User: The target is the protein component of ribonuclease P from an unclassified gammaproteobacterium, and the binder is a nanobody.

Target: MPVTEDFPRAARLLRPSEFRRVFACRKVRQNRLFRIHLAPPPGPVKAGSARIGLAIARRAVRHAHDRNRIKRTVRESFRRRRGRVLPGDYVVTANPAAATASPTELRAALDHLWQSLELK

Starting nanobody: QVQLQESGGGLVQPGGSLRLSCAASGSLSDDSWTGWYRQVPGKERELVATILGDTWSGFADSARGRFTISRGNAKNTVYLQMNNLKPEDTAVYYCWSKDISSPGGPTWGQGTQVTVSS

Folding the sequences together gives this model.
Amino acid sequence: MPVTEDFPRAARLLRPSEFRRVFACRKVRQNRLFRIHLAPPPGPVKAGSARIGLAIARRAVRHAHDRNRIKRTVRESFRRRRGRVLPGDYVVTANPAAATASPTELRAALDHLWQSLELK
Amino acid sequence: QVQLQESGGGLVQPGGSLRLSCAASGSLSDDSWTGWYRQVPGKERELVATILGDTWSGFADSARGRFTISRGNAKNTVYLQMNNLKPEDTAVYYCWSKDISSPGGPTWGQGTQVTVSS
């Protein structure tokens, strides 16, 4: 699994078992562009400890450059909100409509989902 | 959107116990993510415990082994059982709830004071 140095390792889900745990919880928030799957944290509960995994499938977004663009947008949206979202593990998948959405539409769709998961 | 009311706070000696209640105005579902923060004046809020549905729960390191969280049989109340209380547990305790199947944000209660006198 690739690891990027521009996103803190502690904030990322990297192992397949971590992704499987989140999917198995079967809790999801979604809109036209994205699905955010979530699970309670596997360890101690701490504000600001939320983690994110990205699962942008080829079936949903065919071209690699589009997948990479969407992944960066998702990471940026989460990075800005990580301190306020409910402590947990999150996996973001994209619906096919995300492949042709503008940067503004992508950010708005993600922000709307994250806002509904924040503790104020 | 559900409204929340905390109760059960009070004055207790170190080593004692209290049971906090968070009563919701409506039923809490299997998709309800509920929990407790505590606030000491002059310090940041500390997340103490969470419960998702009836079965998955989690605790801050400061609370593990001493606190438990549960939902009542009627599905409209969440309890925080606090045992072996310490002066450091003195705070206002707020419950919160978020229905993860709904677009609305979390709601908060008004808080209940817990004081552990040394």

Where does the nanobody sit?

Expert: It is modelled across several target strands, neighbouring loops, and the last helix and tail. Every structure and outcome here comes from computation, not measurement. Numbering is sequential along each chain, not an antibody scheme.

User: Do Ile100→Phe and Gly104→Asn, both in CDR3, make this binder stickier?

Expert: No, it is predicted to be less sticky. Ile100 rests against target Lys27 and Leu38. Phenylalanine leaves Lys27 and adds target Arg29, Leu86 and Leu117, while Asn104 finds no steady partner where glycine grazed target Ser116. Extra contacts need not help, though either mutation could be responsible.

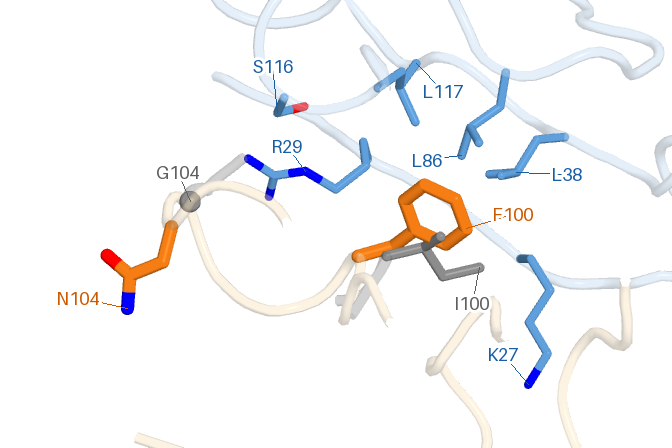
Ile100→Phe and Gly104→Asn near target Lys27, Arg29, Leu38 and Ser116, with old side chains gray, new ones orange and target residues blue. Only one of the repeated predictions is pictured each time, with dashes for its possible hydrogen bonds; the text counts only contacts that most of the models share.

User: Would Leu52→Lys in CDR2, with Gly104→Leu, tighten or loosen the grip?

Expert: Loosen it greatly, by prediction. Leu52 lies against target Pro40, but the variant has no reliable placement. A charge may suit that nonpolar ring poorly, or CDR3 may need glycine's flexibility.

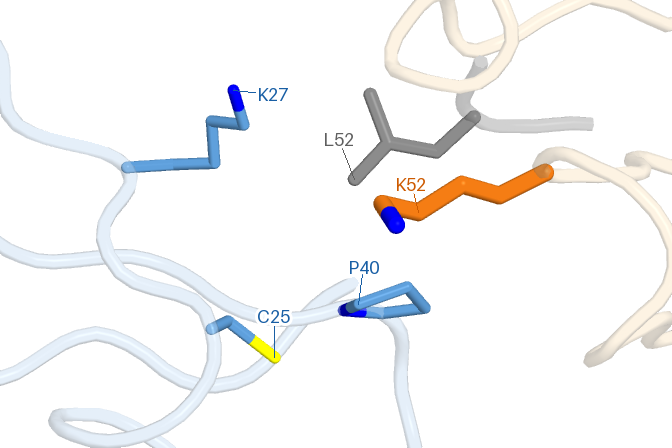
Leu52→Lys near target Cys25, Lys27 and Pro40.

User: Predict which way Ser101→Gly in CDR3 shifts affinity.

Expert: Neither way; predicted affinity is about unchanged. Both residues only brush target Arg29, so the hydroxyl probably contributes little.

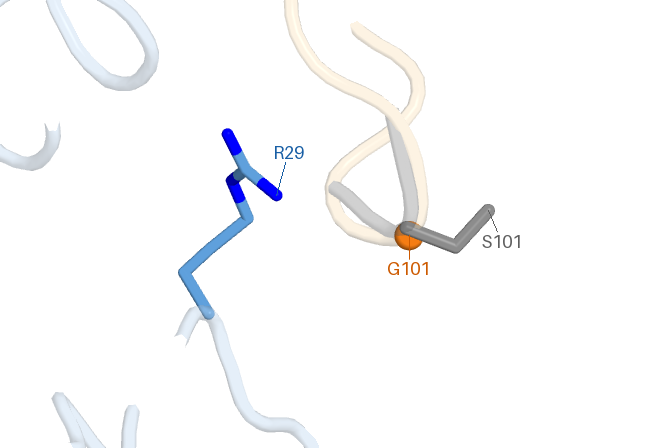
Ser101→Gly near target Arg29.

User: Does Ser102→Arg, next door, make it stickier?

Expert: No, it is modelled as about equally sticky. Arginine, like serine, only skims target Arg29 and Ser116, apparently finding no partner for its charge. The starting design remains the baseline.

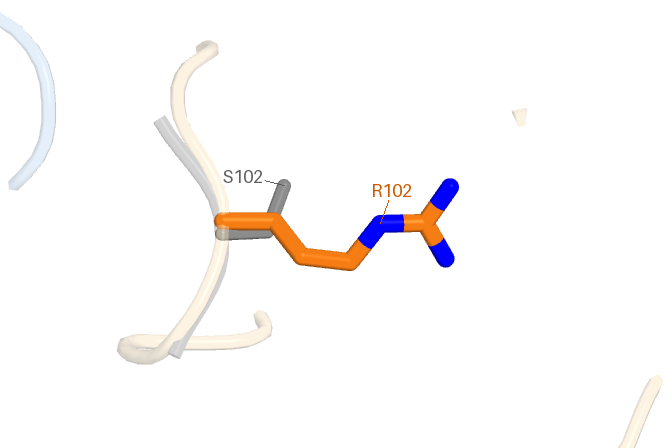
Ser102→Arg, with no target residue close enough to draw.

User: Would Gly58→Ser in CDR2 tighten or loosen the grip?

Expert: Tighten it, the prediction says, and this becomes the baseline. Glycine hardly reaches target Val45, whereas serine sits against target Pro41 and hydrogen-bonds to its backbone, plausibly anchoring that loop. Elsewhere, binder framework Arg45 gains hydrogen bonds to the backbone of Leu119 and Lys120 in the target's tail.

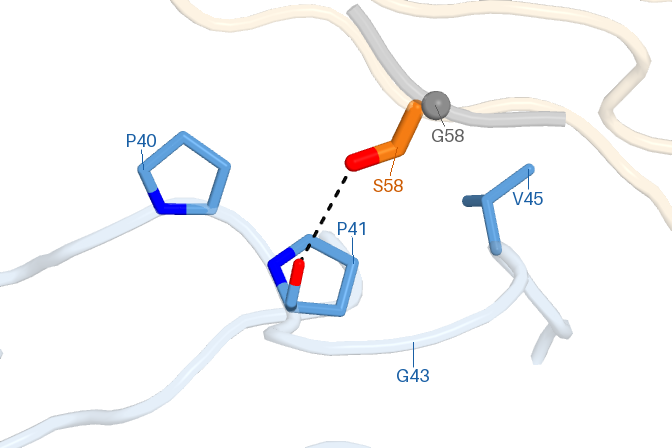
Gly58→Ser near target Pro40, Pro41, Gly43 and Val45.

User: Which way does Ile100→Leu shift affinity?

Expert: Neither way; expected affinity stays about level, and isoleucine is kept. Leucine retains target Lys27 and Leu38, adding contact and a backbone hydrogen bond with target Arg29. The two similarly sized aliphatic side chains seem interchangeable here.

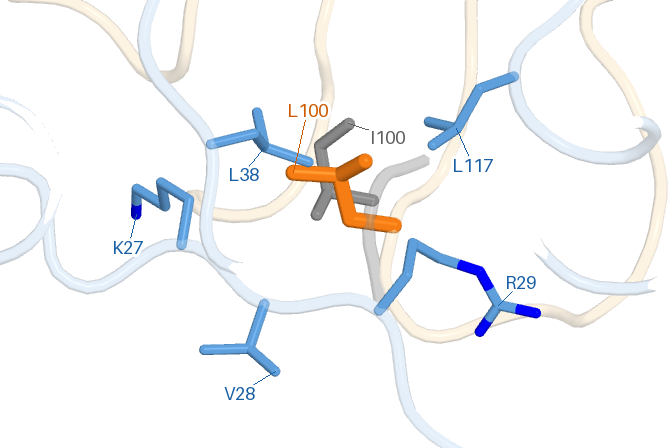
Ile100→Leu near target Lys27, Arg29 and Leu38.

User: Do Asp30→Lys in CDR1 and Trp96→Phe in CDR3 make it stickier?

Expert: No, less sticky, as computed. Position 30 keeps its backbone hydrogen bond to target Lys27, and Phe96 still meets target Leu86 and Leu119, but binder Arg45 loses its bonds to the tail. The smaller ring may cover the leucines less well, or the new lysine may repel Lys27.

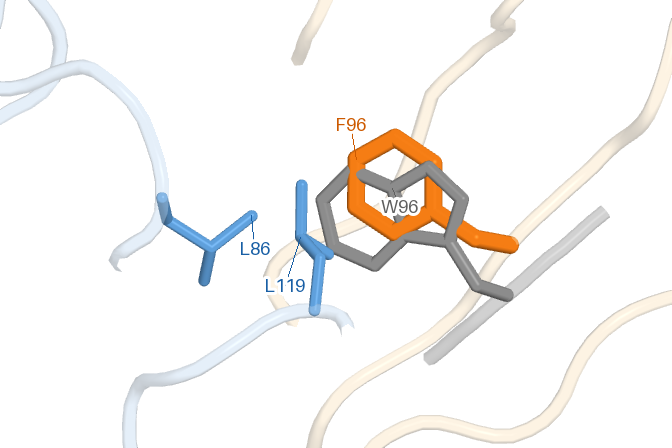
Trp96→Phe near target Leu86 and Leu119.

User: Would Ser101→Thr and Pro106→Ala, both in CDR3, tighten or loosen the grip?

Expert: Loosen it, in the prediction. Threonine stays as marginal to target Arg29 as serine. Pro106 lies against target Glu118 and Leu119, while alanine reaches only Leu119, making it the likelier cause.

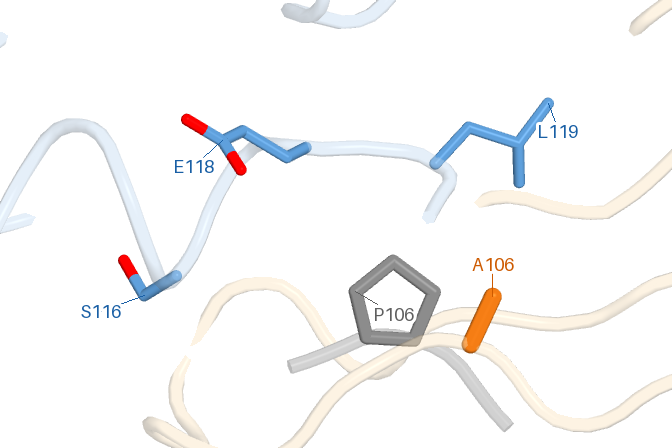
Pro106→Ala near target Ser116, Glu118 and Leu119.

User: Which way does Pro106→Ala alone shift affinity?

Expert: Downward; predicted affinity drops. Alanine forms a backbone hydrogen bond with target Leu119 but again loses Glu118, and binder Arg45 loses its tail bonds. This round isolates the proline, whose ring probably supplies both contact surface and a useful loop shape.

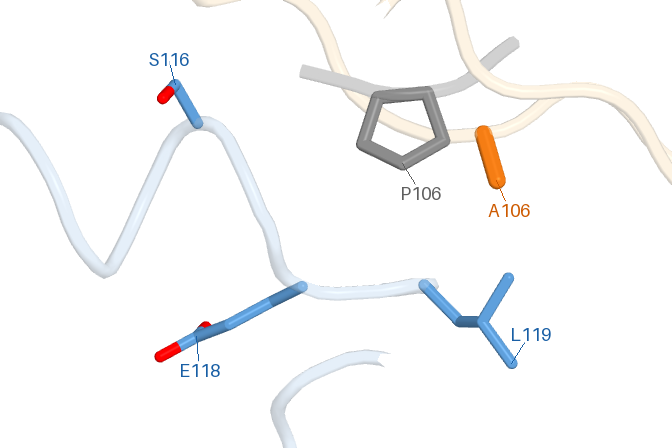
Pro106→Ala alone, near target Ser116, Glu118 and Leu119.

User: Do Trp56→Ile in CDR2 and Ile100→Val make it stickier?

Expert: No, it is expected to be less sticky. Trp56 touches target Cys25 and Pro40, and isoleucine keeps only Pro40. Val100 still meets target Lys27 and Leu38. Both side chains shrink, which may thin the packing, but their effects cannot be separated.

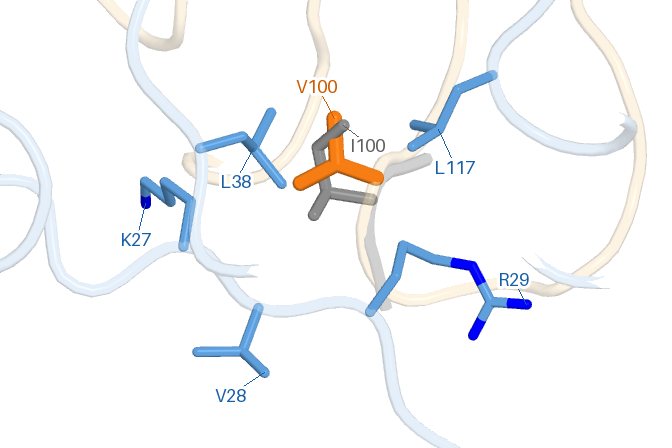
Ile100→Val near target Lys27, Arg29 and Leu38.

User: Would Leu52→Gln, with Lys98→Asp in CDR3, tighten or loosen the grip?

Expert: Loosen it sharply, by prediction, leaving no dependable bound arrangement. In the baseline, Leu52 contacts target Lys27 and Pro40, and Lys98 hydrogen-bonds to the backbone of target Ser116. Aspartate might seem better near positive target Arg29, but it is short and cannot donate that bond. Glutamine also makes a nonpolar contact polar, so either could be costly.

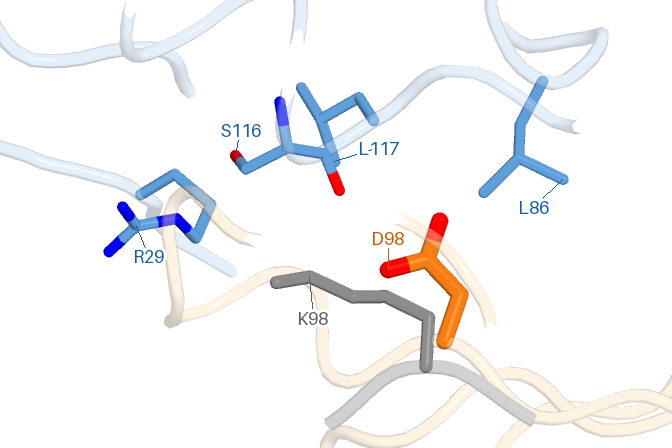
Lys98→Asp, with the variant laid onto the baseline's pose, near target Arg29, Leu86, Ser116 and Leu117.

User: Predict the shift for Ser102→Trp with Gly105→Gln in CDR3.

Expert: Downward; computed affinity falls. In this baseline Ser102 has a backbone hydrogen bond to target Arg29, which tryptophan merely grazes. Position 105 trades a faint touch on target Ser116 for one on Lys120, so the added bulk gains no firm contact.

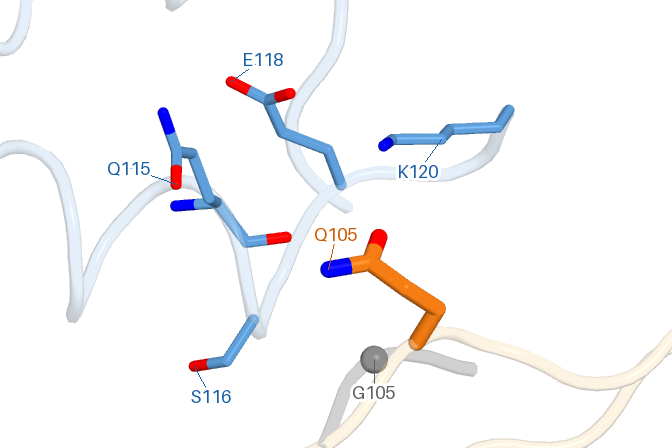
Gly105→Gln near target Gln115, Ser116, Glu118 and Lys120.

User: Does Gly105→Gln alone make it stickier?

Expert: No, it is predicted to be less sticky even without the tryptophan. Glutamine again only brushes target Lys120, and binder Arg45 loses its tail bonds. Local contacts explain little; glycine may permit a backbone shape that glutamine resists.

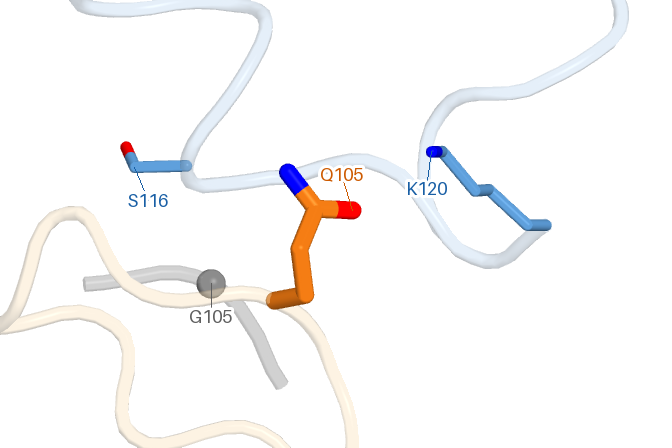
Gly105→Gln alone, near target Ser116 and Lys120.

User: Would Trp56→Asn, with Pro103→Asp in CDR3, tighten or loosen the grip?

Expert: Tighten it, as modelled, and both join the baseline. Pro103 only skims target Arg29, His112 and Ser116, whereas aspartate forms a salt bridge with Arg29 and rests against His112. Asn56 keeps target Pro40 but gives up Cys25, and binder Trp33 gains target Tyr90. The charge pair is a plausible reason, though neither mutation is tested alone.

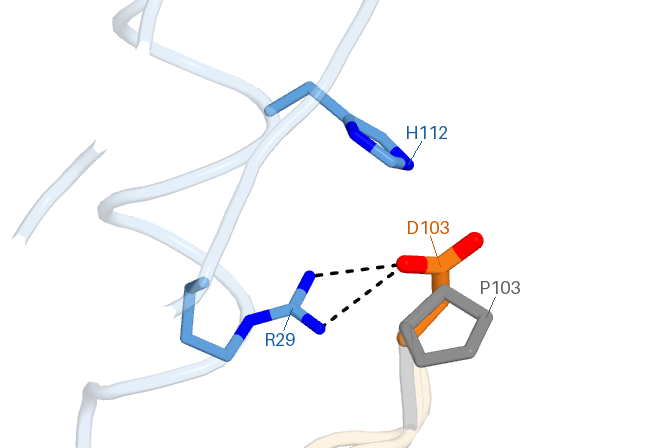
Pro103→Asp near target Arg29 and His112.

User: Which way does Trp33→Phe in CDR1 shift affinity?

Expert: Downward; expected affinity drops. Tryptophan spans target Leu38, Leu86, Pro87 and Tyr90, while phenylalanine keeps only Leu86 and Pro87. A single ring appears too small for this hydrophobic patch.

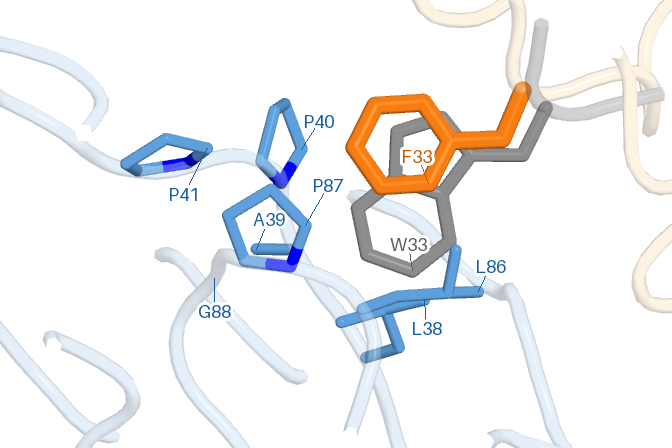
Trp33→Phe near target Leu38, Pro40, Leu86 and Pro87.

User: Do Asp30→Gly and Asp103→Tyr make it stickier?

Expert: No, less sticky, by prediction. Gly30 preserves the backbone bond to target Lys27. Tyr103 lies against target Arg29 and His112 but cannot form the salt bridge, and binder Arg45 lets go of the tail. Losing the bridge probably matters, although glycine could also unsettle CDR1.

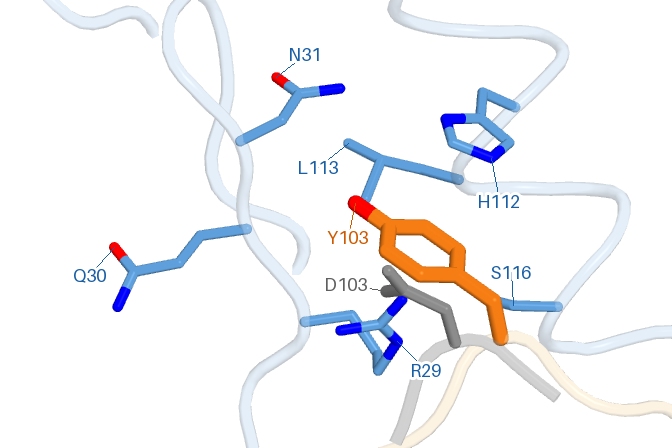
Asp103→Tyr near target Arg29, His112 and Ser116.

User: Which design is best overall?

Expert: The one carrying Gly58→Ser, Trp56→Asn and Pro103→Asp, which is predicted to bind far better than the start.

Final nanobody: QVQLQESGGGLVQPGGSLRLSCAASGSLSDDSWTGWYRQVPGKERELVATILGDTNSSFADSARGRFTISRGNAKNTVYLQMNNLKPEDTAVYYCWSKDISSDGGPTWGQGTQVTVSS

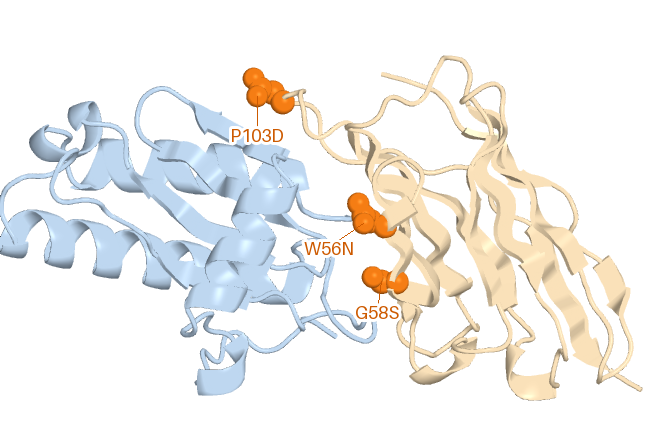
The final complex, with the target pale blue, the binder pale orange and side chains that differ from the start as orange spheres.

User: What does this target want from a binder?

Expert: The predictions favor a hydrophobic centre with well-placed polar contacts around it. Single mutations give the clearest evidence: broad Trp33 over the patch around target Leu86, Ser58 bonding to the backbone of target Pro41, and Gly105 and Pro106 beside the target's tail.

Paired mutations suggest, less firmly, an acid at binder position 103 facing target Arg29, nonpolar Leu52 on target Pro40, large Trp96 on target Leu86 and Leu119, and Lys98 reaching the backbone of target Ser116. Binder Arg45's bonds to the tail accompany both improvements, though that residue is never varied.

On the binder, position 100 accepts isoleucine or leucine, 56 can be asparagine alongside Asp103, and Gly101 or Arg102 makes little difference. The predictions argue against shrinking Trp33, adding bulk at Gly105 or removing Pro106's ring. The largest predicted losses come from pairs that put a polar or charged residue at 52 while also replacing Gly104 or Lys98.